Minibinder edits against a Listeria DUF1266 domain-containing protein

Target, a DUF1266 domain-containing protein from Listeria: MFGRKKRLKFIEENRVSPEEQVYLGLGAVLVDVNSASSLVFKMRGKPKYMAQIIEAGWGIVDRATALQMIDWLLEQGHVAEYQTEFENFRAGGFKGTSAEKNADWKELEEDIKTFGSEFTVEYFRNCTTVIAWDFERAAFLARVCHHLGYLEEREAWEIIKERVAPLVRKEDFKDWKEYAVSFLAGRSFCFGANDVDVILTTNDLLGEKKEAAVWQESPLSSL

Starting minibinder: MTLEELKEELLKIAKKMIKNDVESSEIYRYVQIEFKRKGDKTPEGRKIQKELQKELVELVDKR

Here is the predicted structure of the unmutated complex.
């Protein structure tokens, strides 16, 4: 359990330069869900617990498996598998042949109405790409795999700055909200995840009430 | 323990976390994980989970 006062102190003790801080906007949702420390590169929390989560969810147990998963996310990813299906789903009025995906998307829209005050359902219906699901996870894994000792700090920064960020720039997202919509849409459509804590955490990063919020301090235009 | 009793227990814990100045994302995550672990995935369970999450947001927004 990590109080607000301790979080803010941890952040101030570990601040990176403004030029580096915008890169920490990538992976920020998943870092905040897991450690409430996305504004800084250093993560908090016990590595043993996080290692169990990362192994169970990702099959990552060492440097080789970390790099293999990050490479897959950035070179192929869920976008390679699901983007055409997502386009067809959109063209069919957000209803396709998979009852499970239809139900997952309907639940996403309902949860956005209830928990996503920084969004509208229209933003999600206008979303054209699921690719930020892959980008968010690649940046998150670079940061957490450094925290776990699988990657050197320099490697993690290079993955974020030299691999993830150029791909994000290529997508021409207008702002963090458009990136966040692609992330949440991709999470729902490609992964079927309906965990509301992720929606709430994303909403907090976009809103004005969260203190020391990377998306408020470092707009996507500065990437 | 009934699902309604679980909801009330988690709200009580969330109120303590708020008093201890715990960060909102940590409260959301804790409640989400505990309801998944101790609750169920029935339609009633999902309904109660959403009620819990709505009440949780209201508590967090008040501070």
């Amino acid at each position: 359990m990590f109080g607000r006062k301790k979080r803010l102190k941890f952040i101030e003790e570990n601040r990176v330069s403004p030029e580096e801080q915008v890169y920490l906007g990538l992976g920020a949702v998943l870092v905040d869900v897991n450690s409430a420390s996305s504004l800084v590169f250093k993560m908090r929390g016990k590595p043993k617990y996080m290692a169990q989560i990362i192994e169970a969810g990702w099959g990552i147990v060492d440097r080789a498996t970390a790099l293999q998963m990050i490479d897959w996310l950035l070179e192929q990813g869920h976008v390679a598998e699901y983007q055409t299906e997502f386009e067809n789903f959109r063209a069919g009025g957000f209803k396709g042949t998979s009852a499970e995906k239809n139900a997952d998307w309907k639940e996403l829209e309902e949860d956005i109405k209830t928990f996503g005050s920084e969004f509208t359902v229209e933003y999600f219906r206008n979303c054209t790409t699921v690719i930020a699901w892959d980008f968010e996870r690649a940046a998150f894994l670079a940061r957490v795999c450094h925290h776990l000792g699988y990657l050197e700090e320099r490697e993690a920064w290079e993955i974020i700055k030299e691999r993830v960020a150029p791909l994000v720039r290529k997508e021409d997202f207008k702002d963090w909200k458009e990136y966040a919509v692609s992330f949440l849409a991709g999470r729902s459509f490609c992964f079927g995840a309906n965990d509301v804590d992720v929606i709430l955490t994303t909403n907090d990063l976009l809103g004005e009430k969260k203190e020391a919020a990377v998306w408020q301090e470092s707009p996507l235009s500065s990437l | 323990m009934t699902l309604e009793e679980l909801k009330e227990e988690l709200l009580k814990i969330a109120k303590k976390m708020i008093k201890n100045d715990v960060e909102s994302s940590e409260i959301y995550r804790y409640v989400q994980i505990e309801f998944k672990r101790k609750g169920d995935k029935t339609p009633e369970g999902r309904k109660i989970q959403k009620e819990l999450q709505k009440e949780l947001v209201e508590l967090v927004d008040k501070r």

All structures and changes in binding described here were predicted computationally, and none was confirmed by measurement.

1. The complex formed by the target and the binder bearing K54Y was predicted to be much looser than with the starting design, the first baseline. Lys54, in the binder's third helix, had rested against the target's Thr114 and Phe115. The mutant could not be placed reliably on the target. A rigid ring may have fitted poorly where a flexible chain had lain.

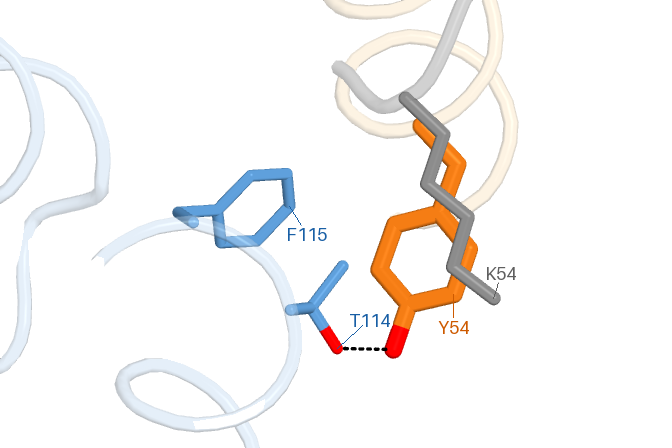
K54Y beside the target's Thr114 and Phe115, with the old side chain in gray, the new one in orange and target residues in blue. Here and below, any dashes link polar atoms that lie close in one sampled model; the text goes by what most predictions agree on, which may be fewer bonds.

2. For binding to the target, Q32N was predicted to be detrimental. Gln32, in the binder's second helix, had touched the target's Asp195 and Asp197, whereas the shorter Asn reached only Asp197. The binder's Arg29 also traded its salt bridge to Asp197 for a hydrogen bond to the backbone of the target's Val33. Either change may have contributed.

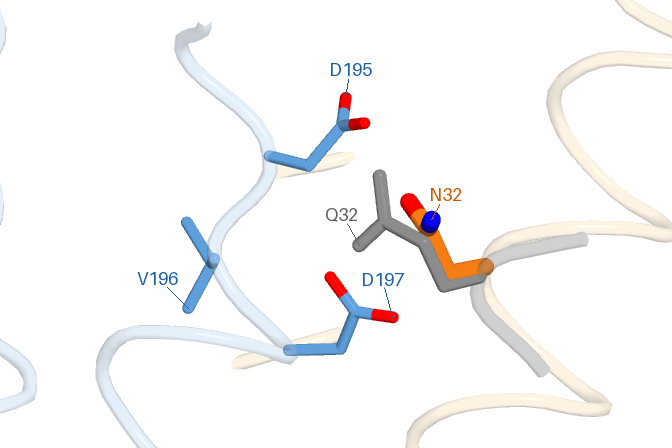
Q32N with the target's Asp195, Val196 and Asp197.

3. E23P came next, and the predicted verdict was a large loss. Glu23, in the loop before the binder's second helix, had formed salt bridges with the target's Arg7 and Lys210 and a backbone hydrogen bond with its Phe2. No dependable binding mode emerged for the mutant. Proline lacks both the charge and a backbone NH, and it restricts loop shape, any of which could have mattered.

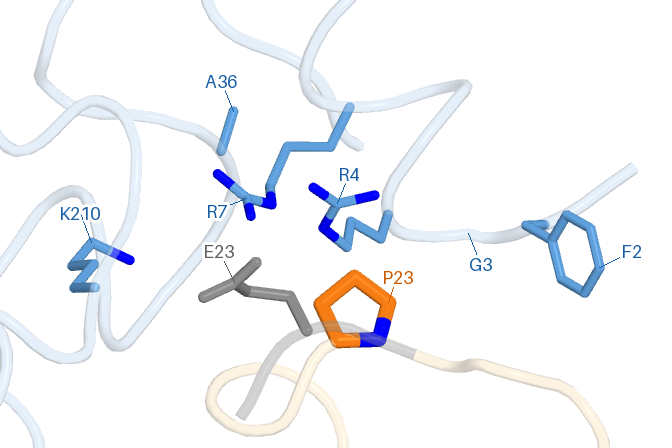
E23P among the target's Phe2, Arg4, Arg7, Ala36 and Lys210.

4. The D21M+V22A+Q53R form of the binder was predicted to grip the target far less tightly. In the binder's loop, Asp21 had held the target's Arg4 through a salt bridge and a backbone hydrogen bond, and Val22 had touched its Met1. Gln53, in the third helix, had lain against the target's Phe115 and Val196. The mutant's position was uncertain. Losing the acid and putting a charge beside nonpolar residues were both plausible costs, but the edits could not be separated.

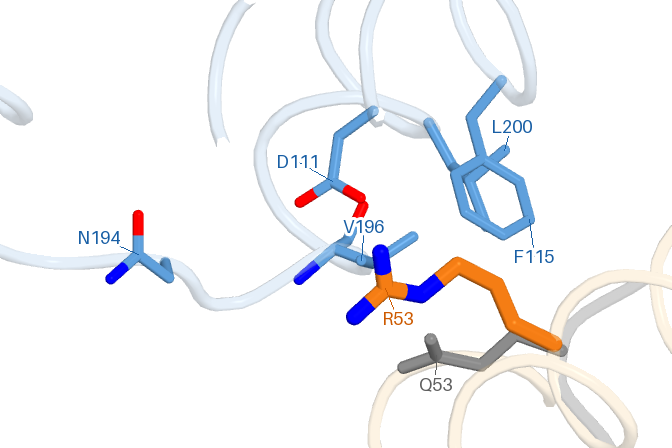
Q53R, laid onto the baseline's pose, near the target's Asp111, Phe115, Val196 and Leu200.

5. In the presence of Y28R+R46K+V57I, modelled binding appeared greatly diminished. The binder's Tyr28, in the second helix, had lain across the target's Asp197 and Leu200 and hydrogen-bonded to Asp204. Arg28 kept Leu200 and formed a salt bridge with Asp204, but lost Asp197. In the third helix, Lys46 retained the salt bridge to the target's Glu107, and Ile57 still met its Phe115 and Leu200. This made the missing ring the likeliest cause, though it was not isolated.

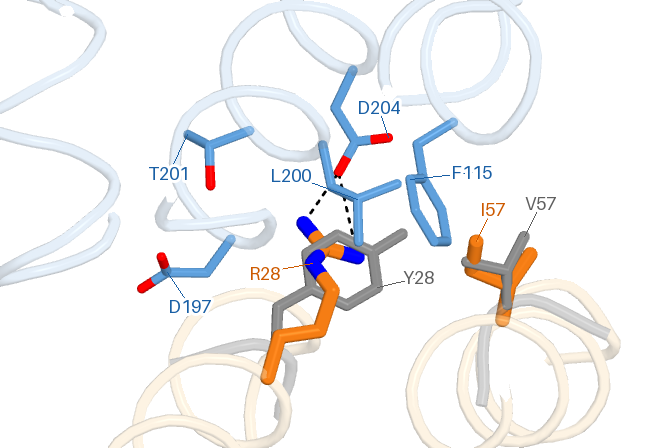
Y28R and V57I with the target's Phe115, Asp197, Leu200 and Asp204.

6. With R29S, the modelled complex was likely tighter than with the baseline. Arg29, in the binder's second helix, had touched the target's Val33 and formed a salt bridge with Asp197. Serine stayed against Val33 and hydrogen-bonded to both its backbone and Asp197, while the binder's Gln53 gained contact with the target's Leu200. A small polar group may have let the helix settle more snugly, even at the price of a salt bridge. R29S was carried into the baseline.

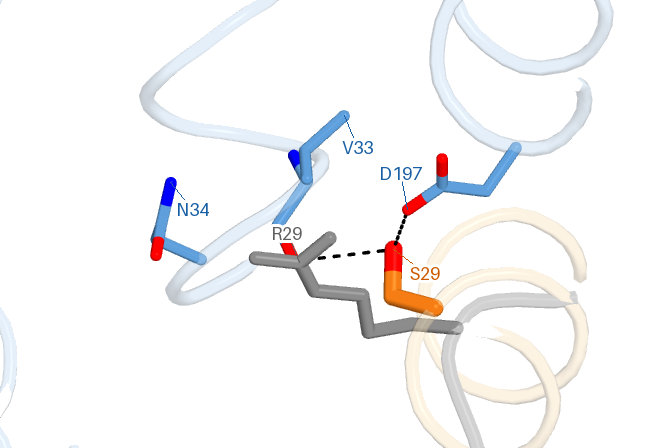
R29S beside the target's Val33, Asn34 and Asp197.

7. E26D+Q32V+Q53Y was computed to be strongly detrimental to binding. In the binder's second helix, Asp26 kept the salt bridge to the target's Arg44 but no longer reached Ala36. Gln32 had by now been hydrogen-bonding to the backbone of the target's Val196 and Asp197, and valine gave up those bonds along with the Asp195 contact. Tyr53 retained the target's Phe115 and Val196 but missed Leu200. The binder's Tyr28 and Ser29 also lost their hold on Asp197, so the cost may have been spread over several positions.

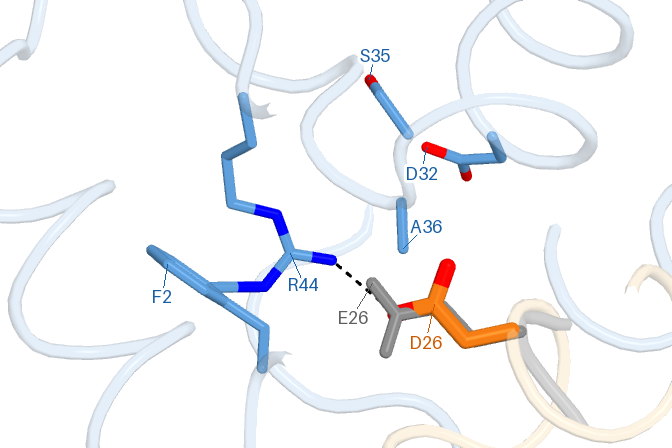
E26D near the target's Ser35, Ala36 and Arg44.

8. I13R+S24K+S25F came next, and the predicted verdict was a large loss. The binder's Ile13, in the first helix, had made no lasting target contact, and Ser24 had only grazed the target's Asp204. Ser25, early in the second helix, had nestled against the target's Asp32 and Thr201, hydrogen-bonding to the Asp32 backbone. The mutant had no reliable placement. Phenylalanine may have crowded that spot, or Arg13 may have disturbed the binder's own fold.

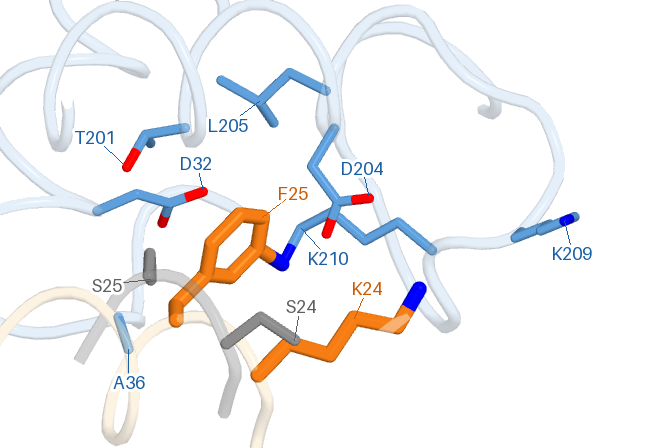
S25F and S24K with the target's Asp32, Thr201, Asp204 and Lys210.

9. The S25E form of the binder was expected to grip the target less tightly. Glutamate gave up serine's hydrogen bond to the target's Asp32 backbone and brought a negative charge close to Asp32 and Asp204. It formed a salt bridge with the target's Lys210, but the binder's Glu23 lost its own bridge to that lysine. Repulsion and the missing hydrogen bond probably outweighed a few contacts gained at the target's N-terminus.

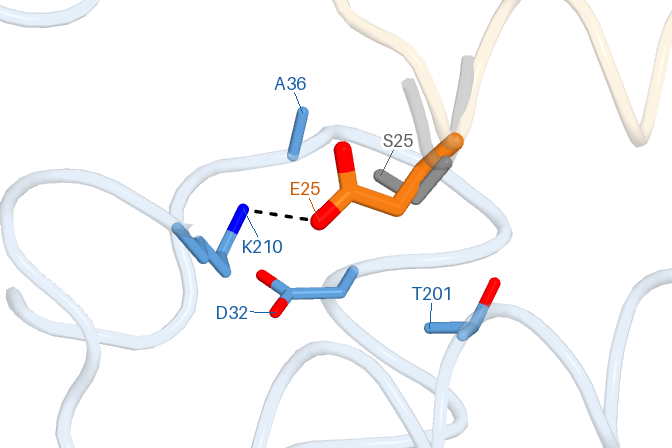
S25E beside the target's Asp32, Thr201 and Lys210.

10. In the presence of E26W, predicted binding appeared diminished. The binder's Glu26 had touched the target's Ala36 and paired with Arg44. Tryptophan lost the salt bridge but spread over the target's Phe2, Ser35 and Ala36 and hydrogen-bonded to the Ser35 backbone. The added contact did not help, perhaps because a bulky ring suited this partly polar spot poorly.

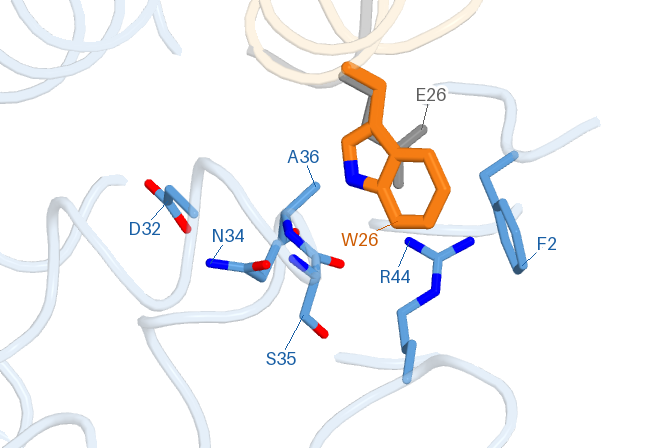
E26W with the target's Phe2, Ser35, Ala36 and Arg44.

11. The complex with the binder bearing S25L+E26D+Y28W was predicted to be much looser than with the baseline. All three edits lay in the second helix, and the mutant could not be positioned with any certainty. Leu25 removed the hydroxyl beside the target's Asp32, Asp26 shortened the acid facing Arg44, and Trp28 enlarged the ring over Asp197 and Leu200. Crowding was plausible, but no single edit could be blamed.

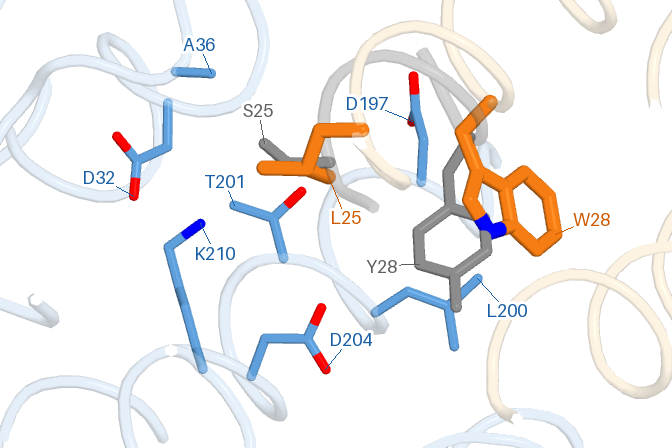
S25L and Y28W among the target's Asp32, Asp197, Leu200, Thr201 and Asp204.

12. For binding to the target, Q32N+Q53F+V60I was predicted to be beneficial. The binder's Phe53 kept glutamine's contacts with the target's Phe115, Val196 and Leu200 and added Asp197, a reasonable fit for a nonpolar ring on a largely hydrophobic patch. Asn32 touched only Asp197, and position 60, in the third helix, had no lasting target contact before or after. The binder's Tyr28 gained contact with the target's Thr201 and a hydrogen bond to Asp204, while Ser29 lost its bond to Asp197. Since Q32N alone had been unfavorable on the starting design, Phe53 was a plausible source of the gain, but it was never tried alone. All three edits joined R29S in the baseline.

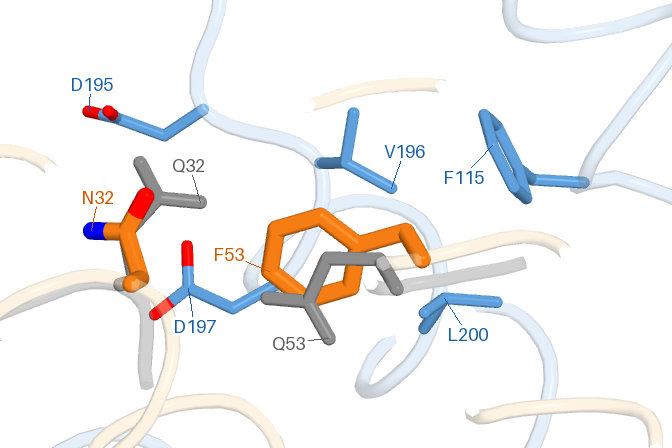
Q53F and Q32N with the target's Phe115, Asp195, Val196, Asp197 and Leu200.

13. E26R came next, and the predicted verdict was neutral. The binder's Glu26 had touched the target's Ser35 and paired with Arg44. Arginine instead hydrogen-bonded to the backbone of the target's Val33 and Asn34 and lay along Ser35 and Ala36, while the binder's Asp21 gained a salt bridge to Arg4. These contacts apparently compensated, suggesting that the Arg44 bridge was replaceable. The baseline kept Glu26.

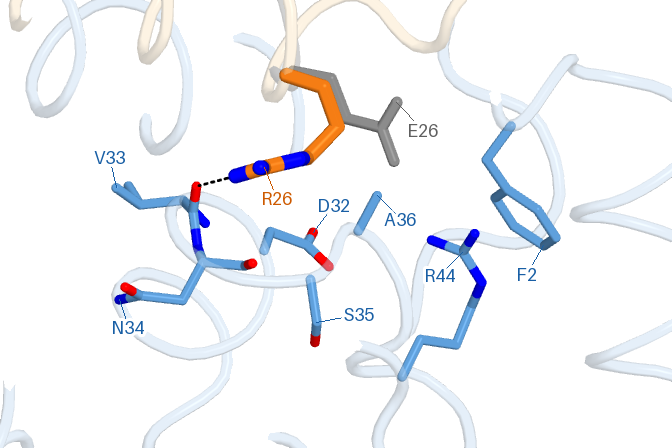
E26R near the target's Val33, Asn34, Ser35, Ala36 and Arg44.

14. The Y28M form of the binder was predicted to grip the target far less tightly. Tyr28 had covered the target's Asp197, Leu200, Thr201 and Asp204 and hydrogen-bonded to the last, whereas methionine kept only Leu200. The binder shifted, and its Ser25 lost the bond to the target's Asp32 backbone. Tyrosine's flat ring and hydroxyl probably helped fix the position of the whole helix.

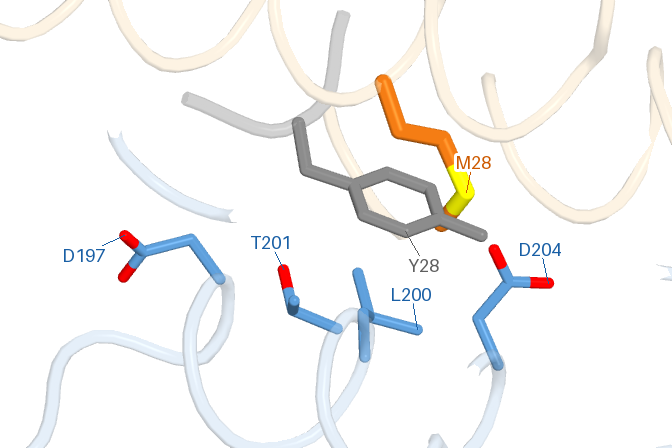
Y28M with the target's Asp197, Leu200, Thr201 and Asp204.

15. In the presence of V22L, modelled binding appeared essentially unaffected. Valine and leucine at this position in the binder's loop both touched only the target's Met1, so the extra length seemed to add nothing. The baseline kept Val22.

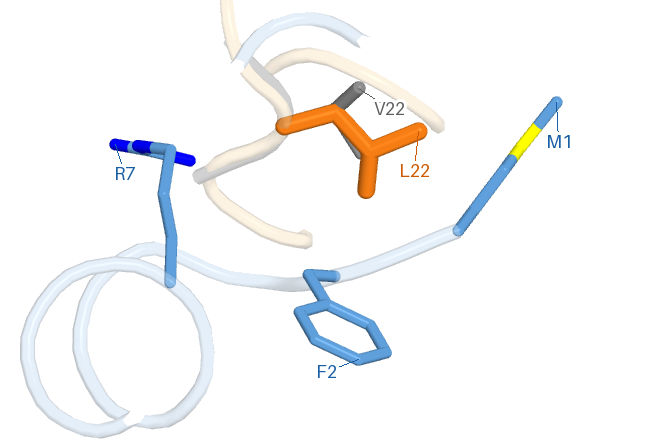
V22L beside the target's Met1, Phe2 and Arg7.

The best design carried R29S+Q32N+Q53F+V60I. It had a confidently modelled interface and was predicted to bind far better than the starting design.

Final minibinder: MTLEELKEELLKIAKKMIKNDVESSEIYSYVNIEFKRKGDKTPEGRKIQKELFKELVELIDKR

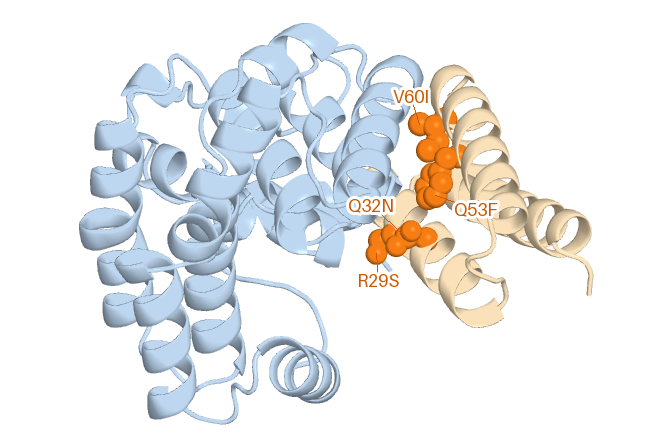
The whole final complex, with the target in pale blue, the binder in pale orange and the side chains that differ from the start as orange spheres.

Overall, the predictions favored a binder that covered the target's Phe115, Val196 and Leu200 and the adjoining acidic helix face. Tyrosine at binder position 28 had the clearest support, spanning the target's Asp197 to Asp204. Phe53 and Val57 supplied nonpolar contact beside it, although Phe53 was favored only in combination and Tyr53 belonged to a much poorer mutant. Small polar side chains were preferred at binder positions 25 and 29, where serines bonded to the backbone of the target's Asp32 and Val33.

Around that center, the predictions favored keeping the binder's Glu23 against the target's Arg7 and Lys210, and Lys54 against Thr114 and Phe115. The binder's Lys36, Lys50 and Asp61 also paired with opposite charges, but were never varied. Position 22 accepted valine or leucine, and position 26 a long charged side chain of either sign. The changes to avoid were proline at 23, an acid and probably any bulky residue at 25, tryptophan at 26, tyrosine at 54, and replacement of Tyr28.